Nanobody variants against a VRR-NUC domain-containing protein

The target was a VRR-NUC domain-containing protein, with this sequence: MERERDIEKYLKAQVEEMGGLFMKFVSPGNDGVPDRIAIMPGGHVWFVELKTSKGRTTAIQEWQIEQLKKRDVPAIVVKGMIGARVFIETLRDEQDGLL

The site spanned helices, strands and loops, and combined a hydrophobic patch with several charged side chains. The binder was a 124-residue nanobody (VHH), whose starting sequence was: AVQLQASGGGFVQPGGSLRLSCAASGFKFERYAMGWFRQAPGKEREFVSWIESYSGSTYYEDSVKGRFTISRDNSKNTVYLQMNSLRAEDTATYYCAANRPGLSYYREDYAKYWGQGTQVTVSS

Here is the predicted structure of the unmutated complex.
Amino acid sequence: MERERDIEKYLKAQVEEMGGLFMKFVSPGNDGVPDRIAIMPGGHVWFVELKTSKGRTTAIQEWQIEQLKKRDVPAIVVKGMIGARVFIETLRDEQDGLL
Amino acid sequence: AVQLQASGGGFVQPGGSLRLSCAASGFKFERYAMGWFRQAPGKEREFVSWIESYSGSTYYEDSVKGRFTISRDNSKNTVYLQMNSLRAEDTATYYCAANRPGLSYYREDYAKYWGQGTQVTVSS
């Protein structure tokens, strides 16, 4: 069975290989904020809501991601191992100047 | 070459419905977030709706929430915009756009690829 902690371990390892930090994010009093933050070399910060392949985001989680995007802050729901691999590919493309 | 072909526009009375389609080619469609912008004559292009690649998360400009529904079909490389309860202020040329997942989408200068557009006219 796919577990969120296994997806998190993959993301953390890949982000650290790229020279970044992958951390839990908590904002008391602000329900639904993304639960992870990826900090990449060059000062590029991504907020990440991590879900298994069968997980669903709540309305408040989607609203929080929308607020970040409206302020030009990268924010994404990473869903399952497939979503995690796509996210890592996006980060690699950004580092290579392809974005 | 990357192509985004928008279609499905037309003339409709207030309260009516239309379904826009945007067929994509020239890139790995399933890896891109997709969305719609619109531009009324004499106005700047504005964000309408967005759908992420794998998560399927959807986002809407406030004035269209509850009336418009974005969806995608990766097997057809197509994104759709179902537009219900149309109003005169929805009259515009509608453009589909693509970008990498997770990136900002509210400004037109952030989208990587653009379609040609399809006209929607809502008039009594």
């Amino acid at each position: 069975m796919e577990r969120e902690r296994d997806i998190e371990k993959y993301l953390k390892a890949q982000v650290e290989e790229m020279g970044g930090l992958f951390m839990k994010f908590v904002s008391p009093g602000n329900d639904g904020v993304p639960d992870r933050i990826a900090i990449m070399p060059g000062g590029h910060v991504w907020f990440v809501e991590l879900k298994t392949s069968k997980g669903r985001t709540t309305a408040i989680q989607e609203w929080q991601i929308e607020q970040l995007k409206k302020r030009d802050v990268p924010a994404i729901v990473v869903k399952g191992m497939i979503g995690a691999r796509v996210f890592i590919e996006t980060l690699r493309d950004e580092q290579d100047g392809l974005l | 070459a990357v192509q985004l072909q928008a279609s499905g526009g037309g003339f409709v009375q207030p309260g009516g419905s239309l379904r826009l389609s945007c067929a994509a080619s020239g890139f790995k469609f399933e890896r891109y977030a997709m969305g719609w912008f619109r531009q009324a004559p004499g106005k700047e292009r504005e964000f309408v709706s967005w759908i992420e690649s794998y998560s399927g998360s959807t986002y809407y400009e406030d004035s269209v929430k509850g009336r418009f529904t974005i969806s995608r079909d990766n097997s057809k490389n197509t994104v759709y915009l179902q537009m219900n309860s149309l109003r005169a202020e929805d009259t515009a040329t509608y453009y589909c756009a693509a970008n990498r997942p997770g990136l900002s989408y509210y400004r037109e200068d952030y989208a990587k690829y653009w379609g040609q557009g399809t006209q929607v006219t809502v008039s009594s």

All structures and binding outcomes here came from computational prediction, and none was measured in an experiment. Residues are numbered sequentially along each chain, not by an antibody scheme. Each variant was made by editing the parent sequence, meaning the best binder design up to that point.

1. The first variant combined S57Y in CDR2 with P101Y and Y110N in CDR3. Ser57 had hydrogen-bonded to target Glu62, Pro101 had rested on target Ile76, and Tyr110 had both lain against and hydrogen-bonded to target Asp72. When these edits were introduced into the parent sequence, predicted binding declined. No reliable bound structure emerged. Added bulk or lost hydrogen bonds could have been responsible, but the edits' effects could not be separated.

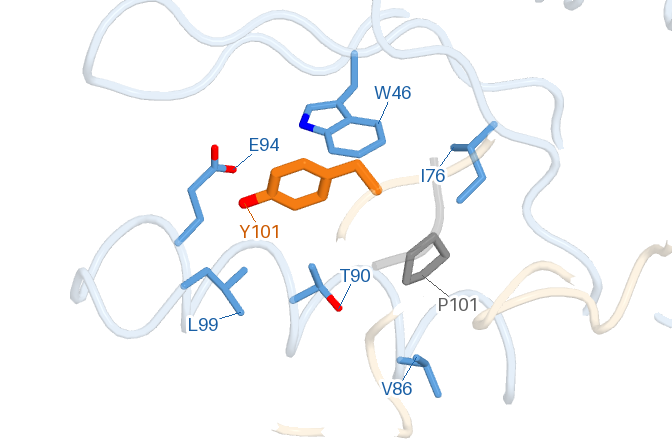
P101Y is shown with target Trp46, Ile76, Val86 and Thr90, with the old side chain gray, the new one orange and target residues blue, as in all close-ups. In every panel, a dashed line is a polar contact in that particular model; a bond that most other predictions lack is treated as absent in the text.

2. R100G and G102E both fell in CDR3. Arg100 had touched target Thr90, Asp93 and Leu99, forming a salt bridge with the aspartate, while the backbone of Gly102 had hydrogen-bonded to target Lys69 and to the backbone of target Ala75. What the pair did was reduce predicted binding. The binder could not be placed with confidence. Removing a long contacting side chain and adding a charged one where the backbones met were both plausible costs.

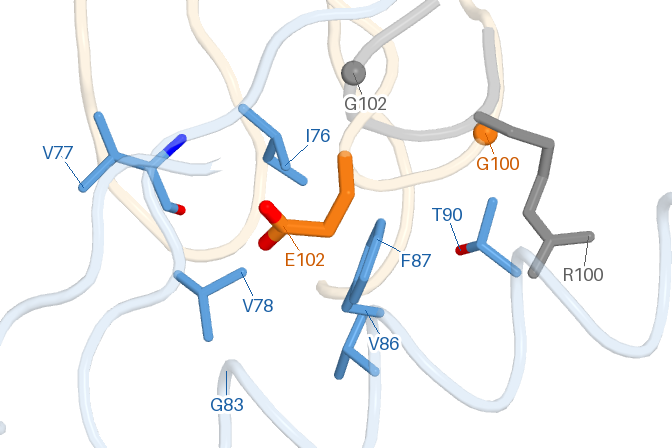
G102E and R100G are laid onto the parent's pose, near target Ile76, Val77, Val86 and Thr90.

3. W50Y changed a CDR2 tryptophan that had no lasting target contact, and Y110K replaced the CDR3 tyrosine bonded to target Asp72. Relative to the parent sequence, predicted binding persisted about unchanged, and neither edit was kept. Tyr50 made no steady contact either, and Lys110 only grazed target Asp72. The binder shifted, its Arg31 gaining a salt bridge with target Asp93 and its Tyr32 a hydrogen bond to the backbone of target Leu98. Binder Ser55, Ser57 and Arg100 let go of target Val77, Glu62 and Thr90, respectively, so gains and losses may have balanced.

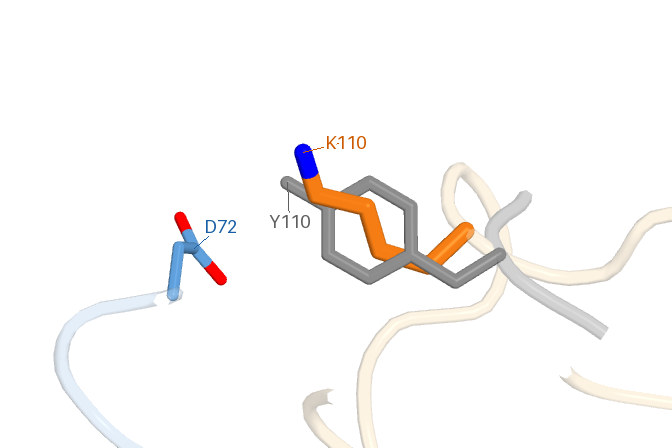
Y110K is shown beside target Asp72.

4. G102V alone altered the CDR3 glycine whose backbone had bonded to target Lys69 and Ala75. The substitution reduced predicted affinity for the target, and the modelled placement became uncertain. A hydrogen bond between backbones brings two chains close together, so there was probably little room for a branched valine. The loop may also have needed backbone angles that glycine adopts most easily.

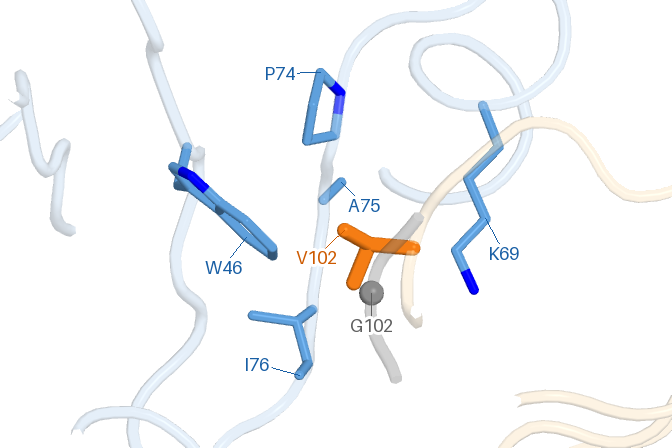
G102V is shown with target Trp46, Lys69, Pro74, Ala75 and Ile76.

5. S55R replaced a small CDR2 residue that had sat against target Val77. With this edit in the parent sequence, computed binding declined. No dependable contacts could be read, but a long, charged arginine likely fitted poorly beside the hydrophobic valine.

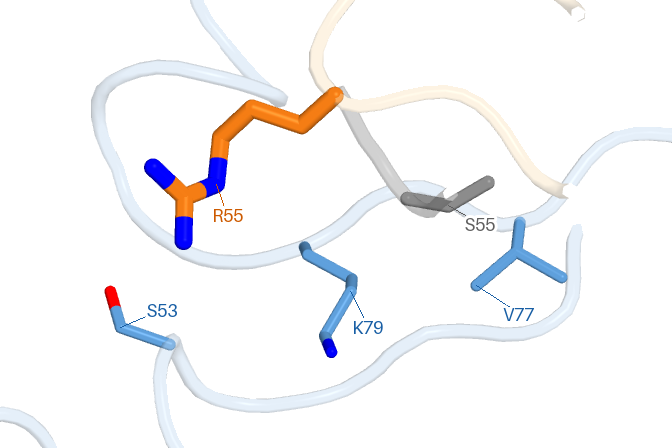
S55R is shown with target Ser53, Val77 and Lys79.

6. This variant joined Y54M in CDR2 to G102V and R107K in CDR3. Tyr54 had lain on target Ile82 and Val86, Gly102 had bonded to target Lys69 and Ala75, and Arg107 had just brushed target Asp72. Their joint effect was to reduce expected binding, leaving the complex poorly defined. G102V had been unfavorable alone and could have accounted for this, so little was learned about its companions.

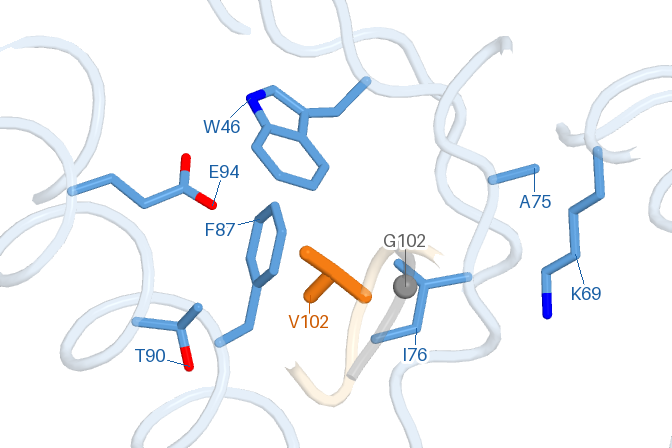
G102V is shown among target Trp46, Lys69, Ala75, Ile76 and Phe87.

7. Y54F, Y105E and Y110W each replaced a tyrosine. In CDR2, Tyr54 had contacted target Ile82 and Val86; in CDR3, Tyr105 had leaned on target Lys69 and Tyr110 had bonded to target Asp72. Compared with the parent sequence, predicted binding deteriorated, and no trustworthy pose resulted. Glutamate near a lysine might seem attractive, but it offers no ring for the lysine's carbon chain to rest on. That was only one possible cause among the three edits.

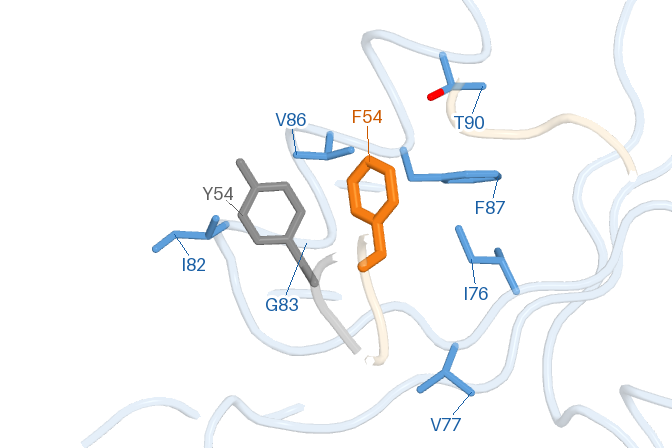
Y54F is overlaid on the parent's pose, with target Val77, Ile82, Gly83 and Val86.

8. Y105W alone enlarged the CDR3 ring that had lain against target Lys69. The substitution enhanced predicted affinity, and this variant became the parent sequence. Trp105 kept the contact with that lysine, while binder Arg31 gained one with target Val86. The broader indole ring probably covered the lysine's long side chain better than tyrosine had.

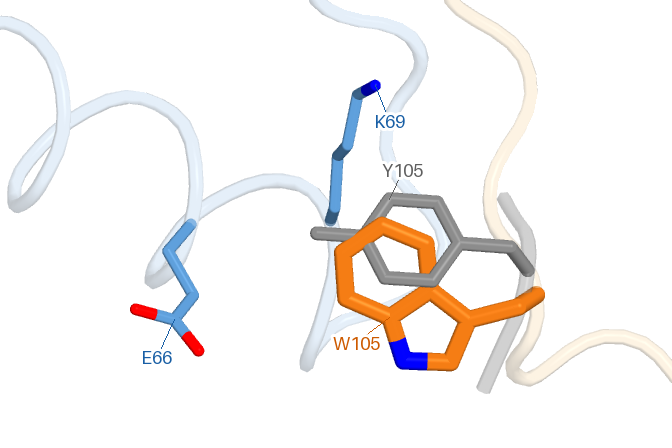
Y105W is shown with target Glu66 and Lys69.

9. L103F was paired with W105Y in CDR3. Leu103 had nestled among target Trp46, Pro74 and Leu99, and Trp105 had covered target Lys69. When both edits entered the parent sequence, predicted binding fell sharply, with no convincing docked arrangement. Returning to tyrosine undid the previous gain, and the size of the fall suggested that rigid phenylalanine also suited the leucine's niche poorly, although it was not tried alone.

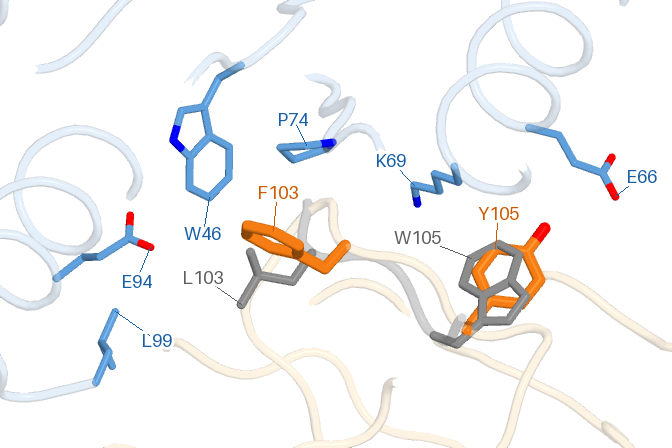
L103F and W105Y are shown with target Trp46, Lys69, Pro74 and Leu99.

10. R100I, G102D and L103A altered a short stretch of CDR3. Arg100 had touched target Thr90 and Leu99 and paired with target Asp93, Gly102 had bonded to the backbone of target Ala75, and Leu103 had met target Trp46, Pro74 and Leu99. What these edits did was greatly reduce modelled binding. New contacts could not be assigned reliably. Aspartate may have crowded the backbone pairing and alanine may have left a hydrophobic gap, while the part played by isoleucine was unclear.

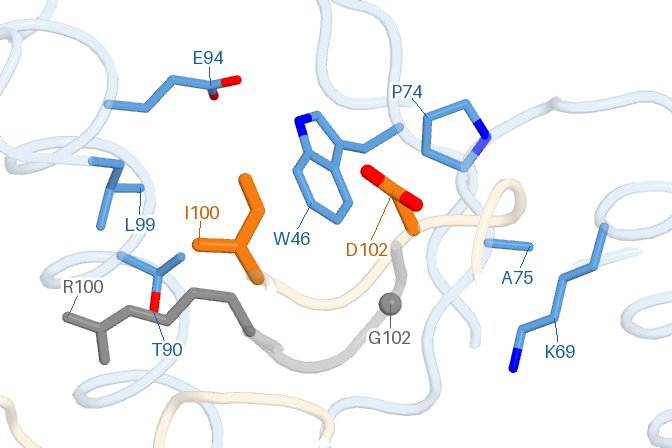
R100I and G102D are shown with target Lys69, Ala75, Thr90 and Leu99.

11. K28A and R31D in CDR1 came with R100F in CDR3. Lys28 had made no stable contact, Arg31 had touched target Val86 and formed a salt bridge with target Glu89, and Arg100 had engaged target Thr90, Asp93 and Leu99. Relative to the parent sequence, predicted binding improved, and all three edits were carried forward. Ala28 lightly brushed target Ile82 and Val86, Asp31 stayed on target Val86, and Phe100 lay against target Asp93, Leu98 and Leu99. Binder Tyr32 reached target Val86, binder Tyr54 moved from target Ile82 and Val86 to Val77 and Lys79, and binder Ser55 left that Val77. The new packing apparently outweighed the lost salt bridges, though no single edit could be credited.

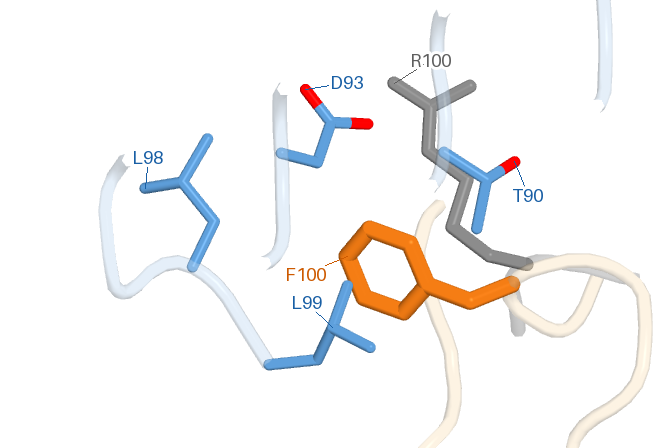
R100F is shown with target Thr90, Asp93, Leu98 and Leu99.

12. D31G and Y32D changed CDR1 residues that had rested on target Val86, and Y54F changed the CDR2 tyrosine lying on target Val77 and Lys79. These substitutions strongly reduced predicted affinity, and the binder's position was left in doubt. Stripping the cover from target Val86 was a plausible cause, but the missing hydroxyl at binder position 54 could also have mattered.

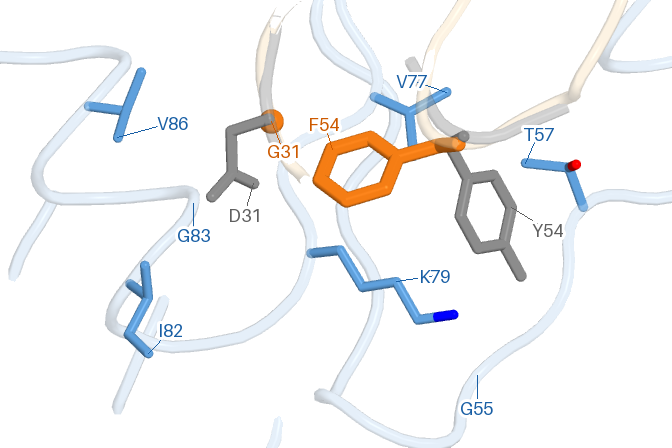
Y54F and D31G are superimposed on the parent's pose, near target Val77, Lys79, Ile82 and Val86.

13. W50Y in CDR2 accompanied P101D and Y106R in CDR3. Trp50 had lacked a steady contact, Pro101 had sat on target Val86 and Thr90, and Tyr106 had skimmed target Lys70 and Asp72. Once the edits were introduced, computed binding dropped steeply, and no pose could be trusted. W50Y had been tolerated in variant 3, which pointed toward the CDR3 edits. Aspartate may have loosened the loop while putting charge on a largely nonpolar surface.

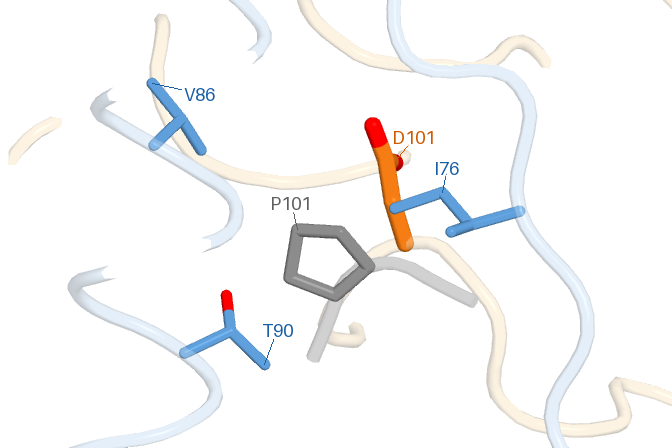
P101D is shown with target Ile76, Val86 and Thr90.

14. S55T in CDR2 was combined with F100Y and R107K in CDR3. In this parent, Ser55 had touched target Glu62, Phe100 had contacted target Asp93, Leu98 and Leu99, and Arg107 had formed a salt bridge with target Asp72. The net effect was to leave predicted binding about as it was, so the parent sequence was retained. Thr55 and Lys107 preserved the old contacts, while Tyr100 lay on target Thr90, Asp93 and Leu99 and hydrogen-bonded to the aspartate. Packing was lost between binder Pro101 and target Thr90, and between binder Ser104 and target Lys69. Similar side chains seemingly did similar work.

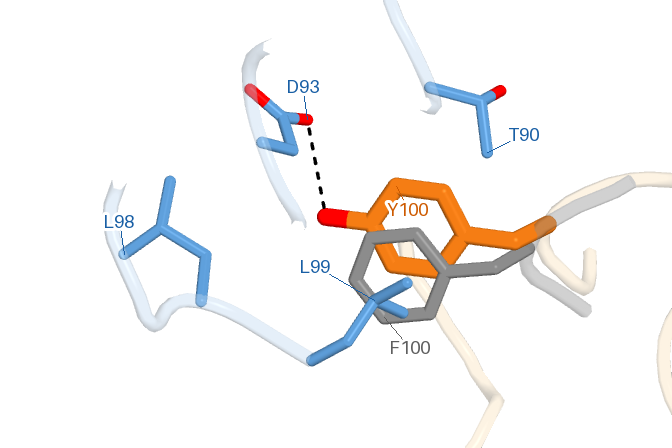
F100Y is shown with target Thr90, Asp93, Leu98 and Leu99.

15. Y54E and Y59R in CDR2 were made with W105E in CDR3. Tyr54 had lain on target Val77 and Lys79, Tyr59 on target Glu66, and Trp105 on target Lys69 and Lys70. Against the parent sequence, expected binding deteriorated greatly, without a credible bound structure. Each new charge was opposite to that of a former target partner, which suggested that charge matching could not replace the packing these rings had together supplied.

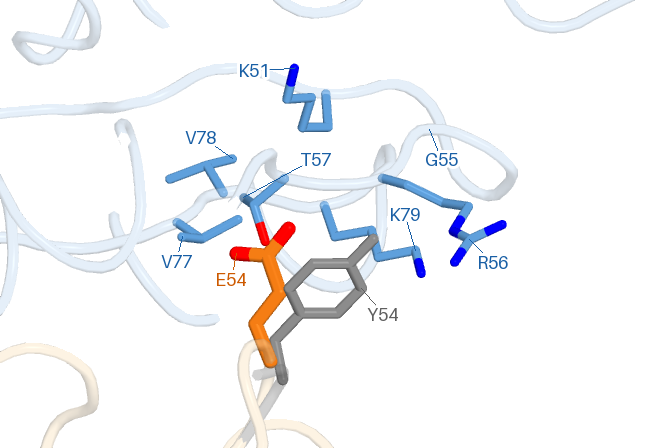
Y54E is laid onto the parent's pose, with target Thr57, Val77 and Lys79.

16. D31M replaced the CDR1 aspartate on target Val86, and A111Y replaced a CDR3 alanine with no persistent contact. The substitutions greatly enhanced predicted affinity, and both were kept. Met31 spread across target Ile82, Gly83 and Val86, whereas Tyr111 found no steady partner. Binder Tyr59 gained a hydrogen bond to target Glu66 and contact with target Lys70; binder Tyr54 left target Lys79, and binder Pro101 left target Val86 and Thr90. Flexible, nonpolar methionine probably suited this hydrophobic patch better than aspartate, but an indirect contribution from Tyr111 could not be excluded.

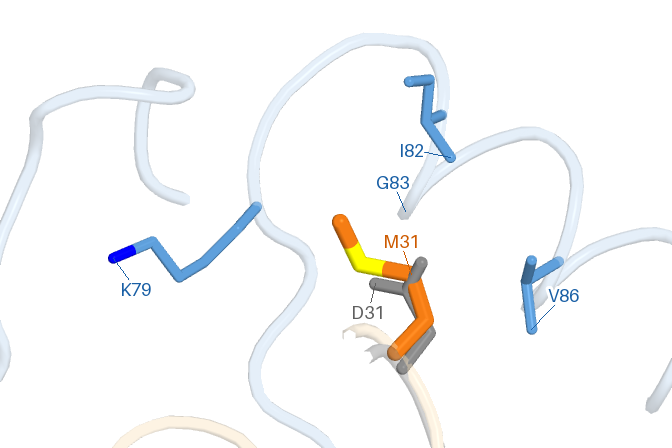
D31M is shown with target Lys79, Ile82, Gly83 and Val86.

Variant 16 was the best design overall and was predicted to bind far better than the start, from which it differed by K28A, R31M, R100F, Y105W and A111Y. Its modelled interface was a confident one, and its sequence was: AVQLQASGGGFVQPGGSLRLSCAASGFAFEMYAMGWFRQAPGKEREFVSWIESYSGSTYYEDSVKGRFTISRDNSKNTVYLQMNSLRAEDTATYYCAANFPGLSWYREDYYKYWGQGTQVTVSS

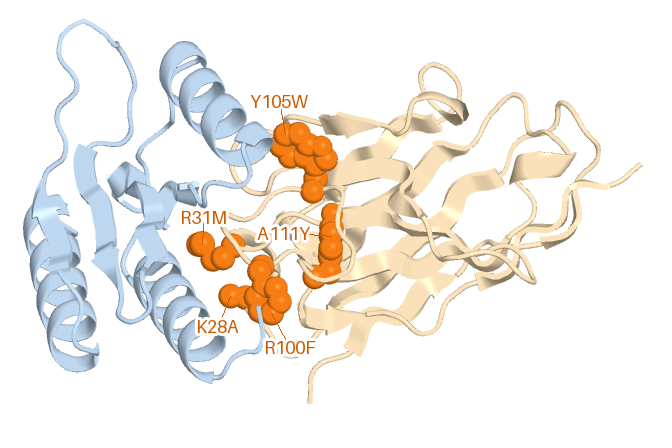
The whole final complex is shown with the target pale blue, the binder pale orange and the side chains that differ from the start as orange spheres.

Against this target, the predictions favored a closely fitted CDR3. Binder Gly102 paired with the backbone of target Ala75, flanked by Pro101 on target Ile76 and Leu103 among target Trp46, Pro74 and Leu99. Binder position 105, over target Lys69 and Lys70, did better with tryptophan than tyrosine, the only gain isolated to one edit. At binder position 100, beside target Asp93 and Leu99, either phenylalanine or tyrosine appeared suitable.

Around that core, the favored design covered the hydrophobic patch at target Val86 with binder Met31 and Tyr32, kept binder position 55 small, and placed binder Tyr54 on target Thr57 and Val77 and binder Tyr59 on target Glu66 and Lys70. Binder Glu52 and Ser104 made polar contacts with target Lys69, as binder Lys112 did with target Glu89 and Asp93, although no edit tested them. The predictions argued most directly against valine at binder position 102 and arginine at 55. Combined edits also cautioned against resizing binder Leu103, putting an acid at binder positions 101 or 102, and trading the well-packed rings at 32, 54, 59 and 105 for charges, even where the target offered an opposite charge nearby.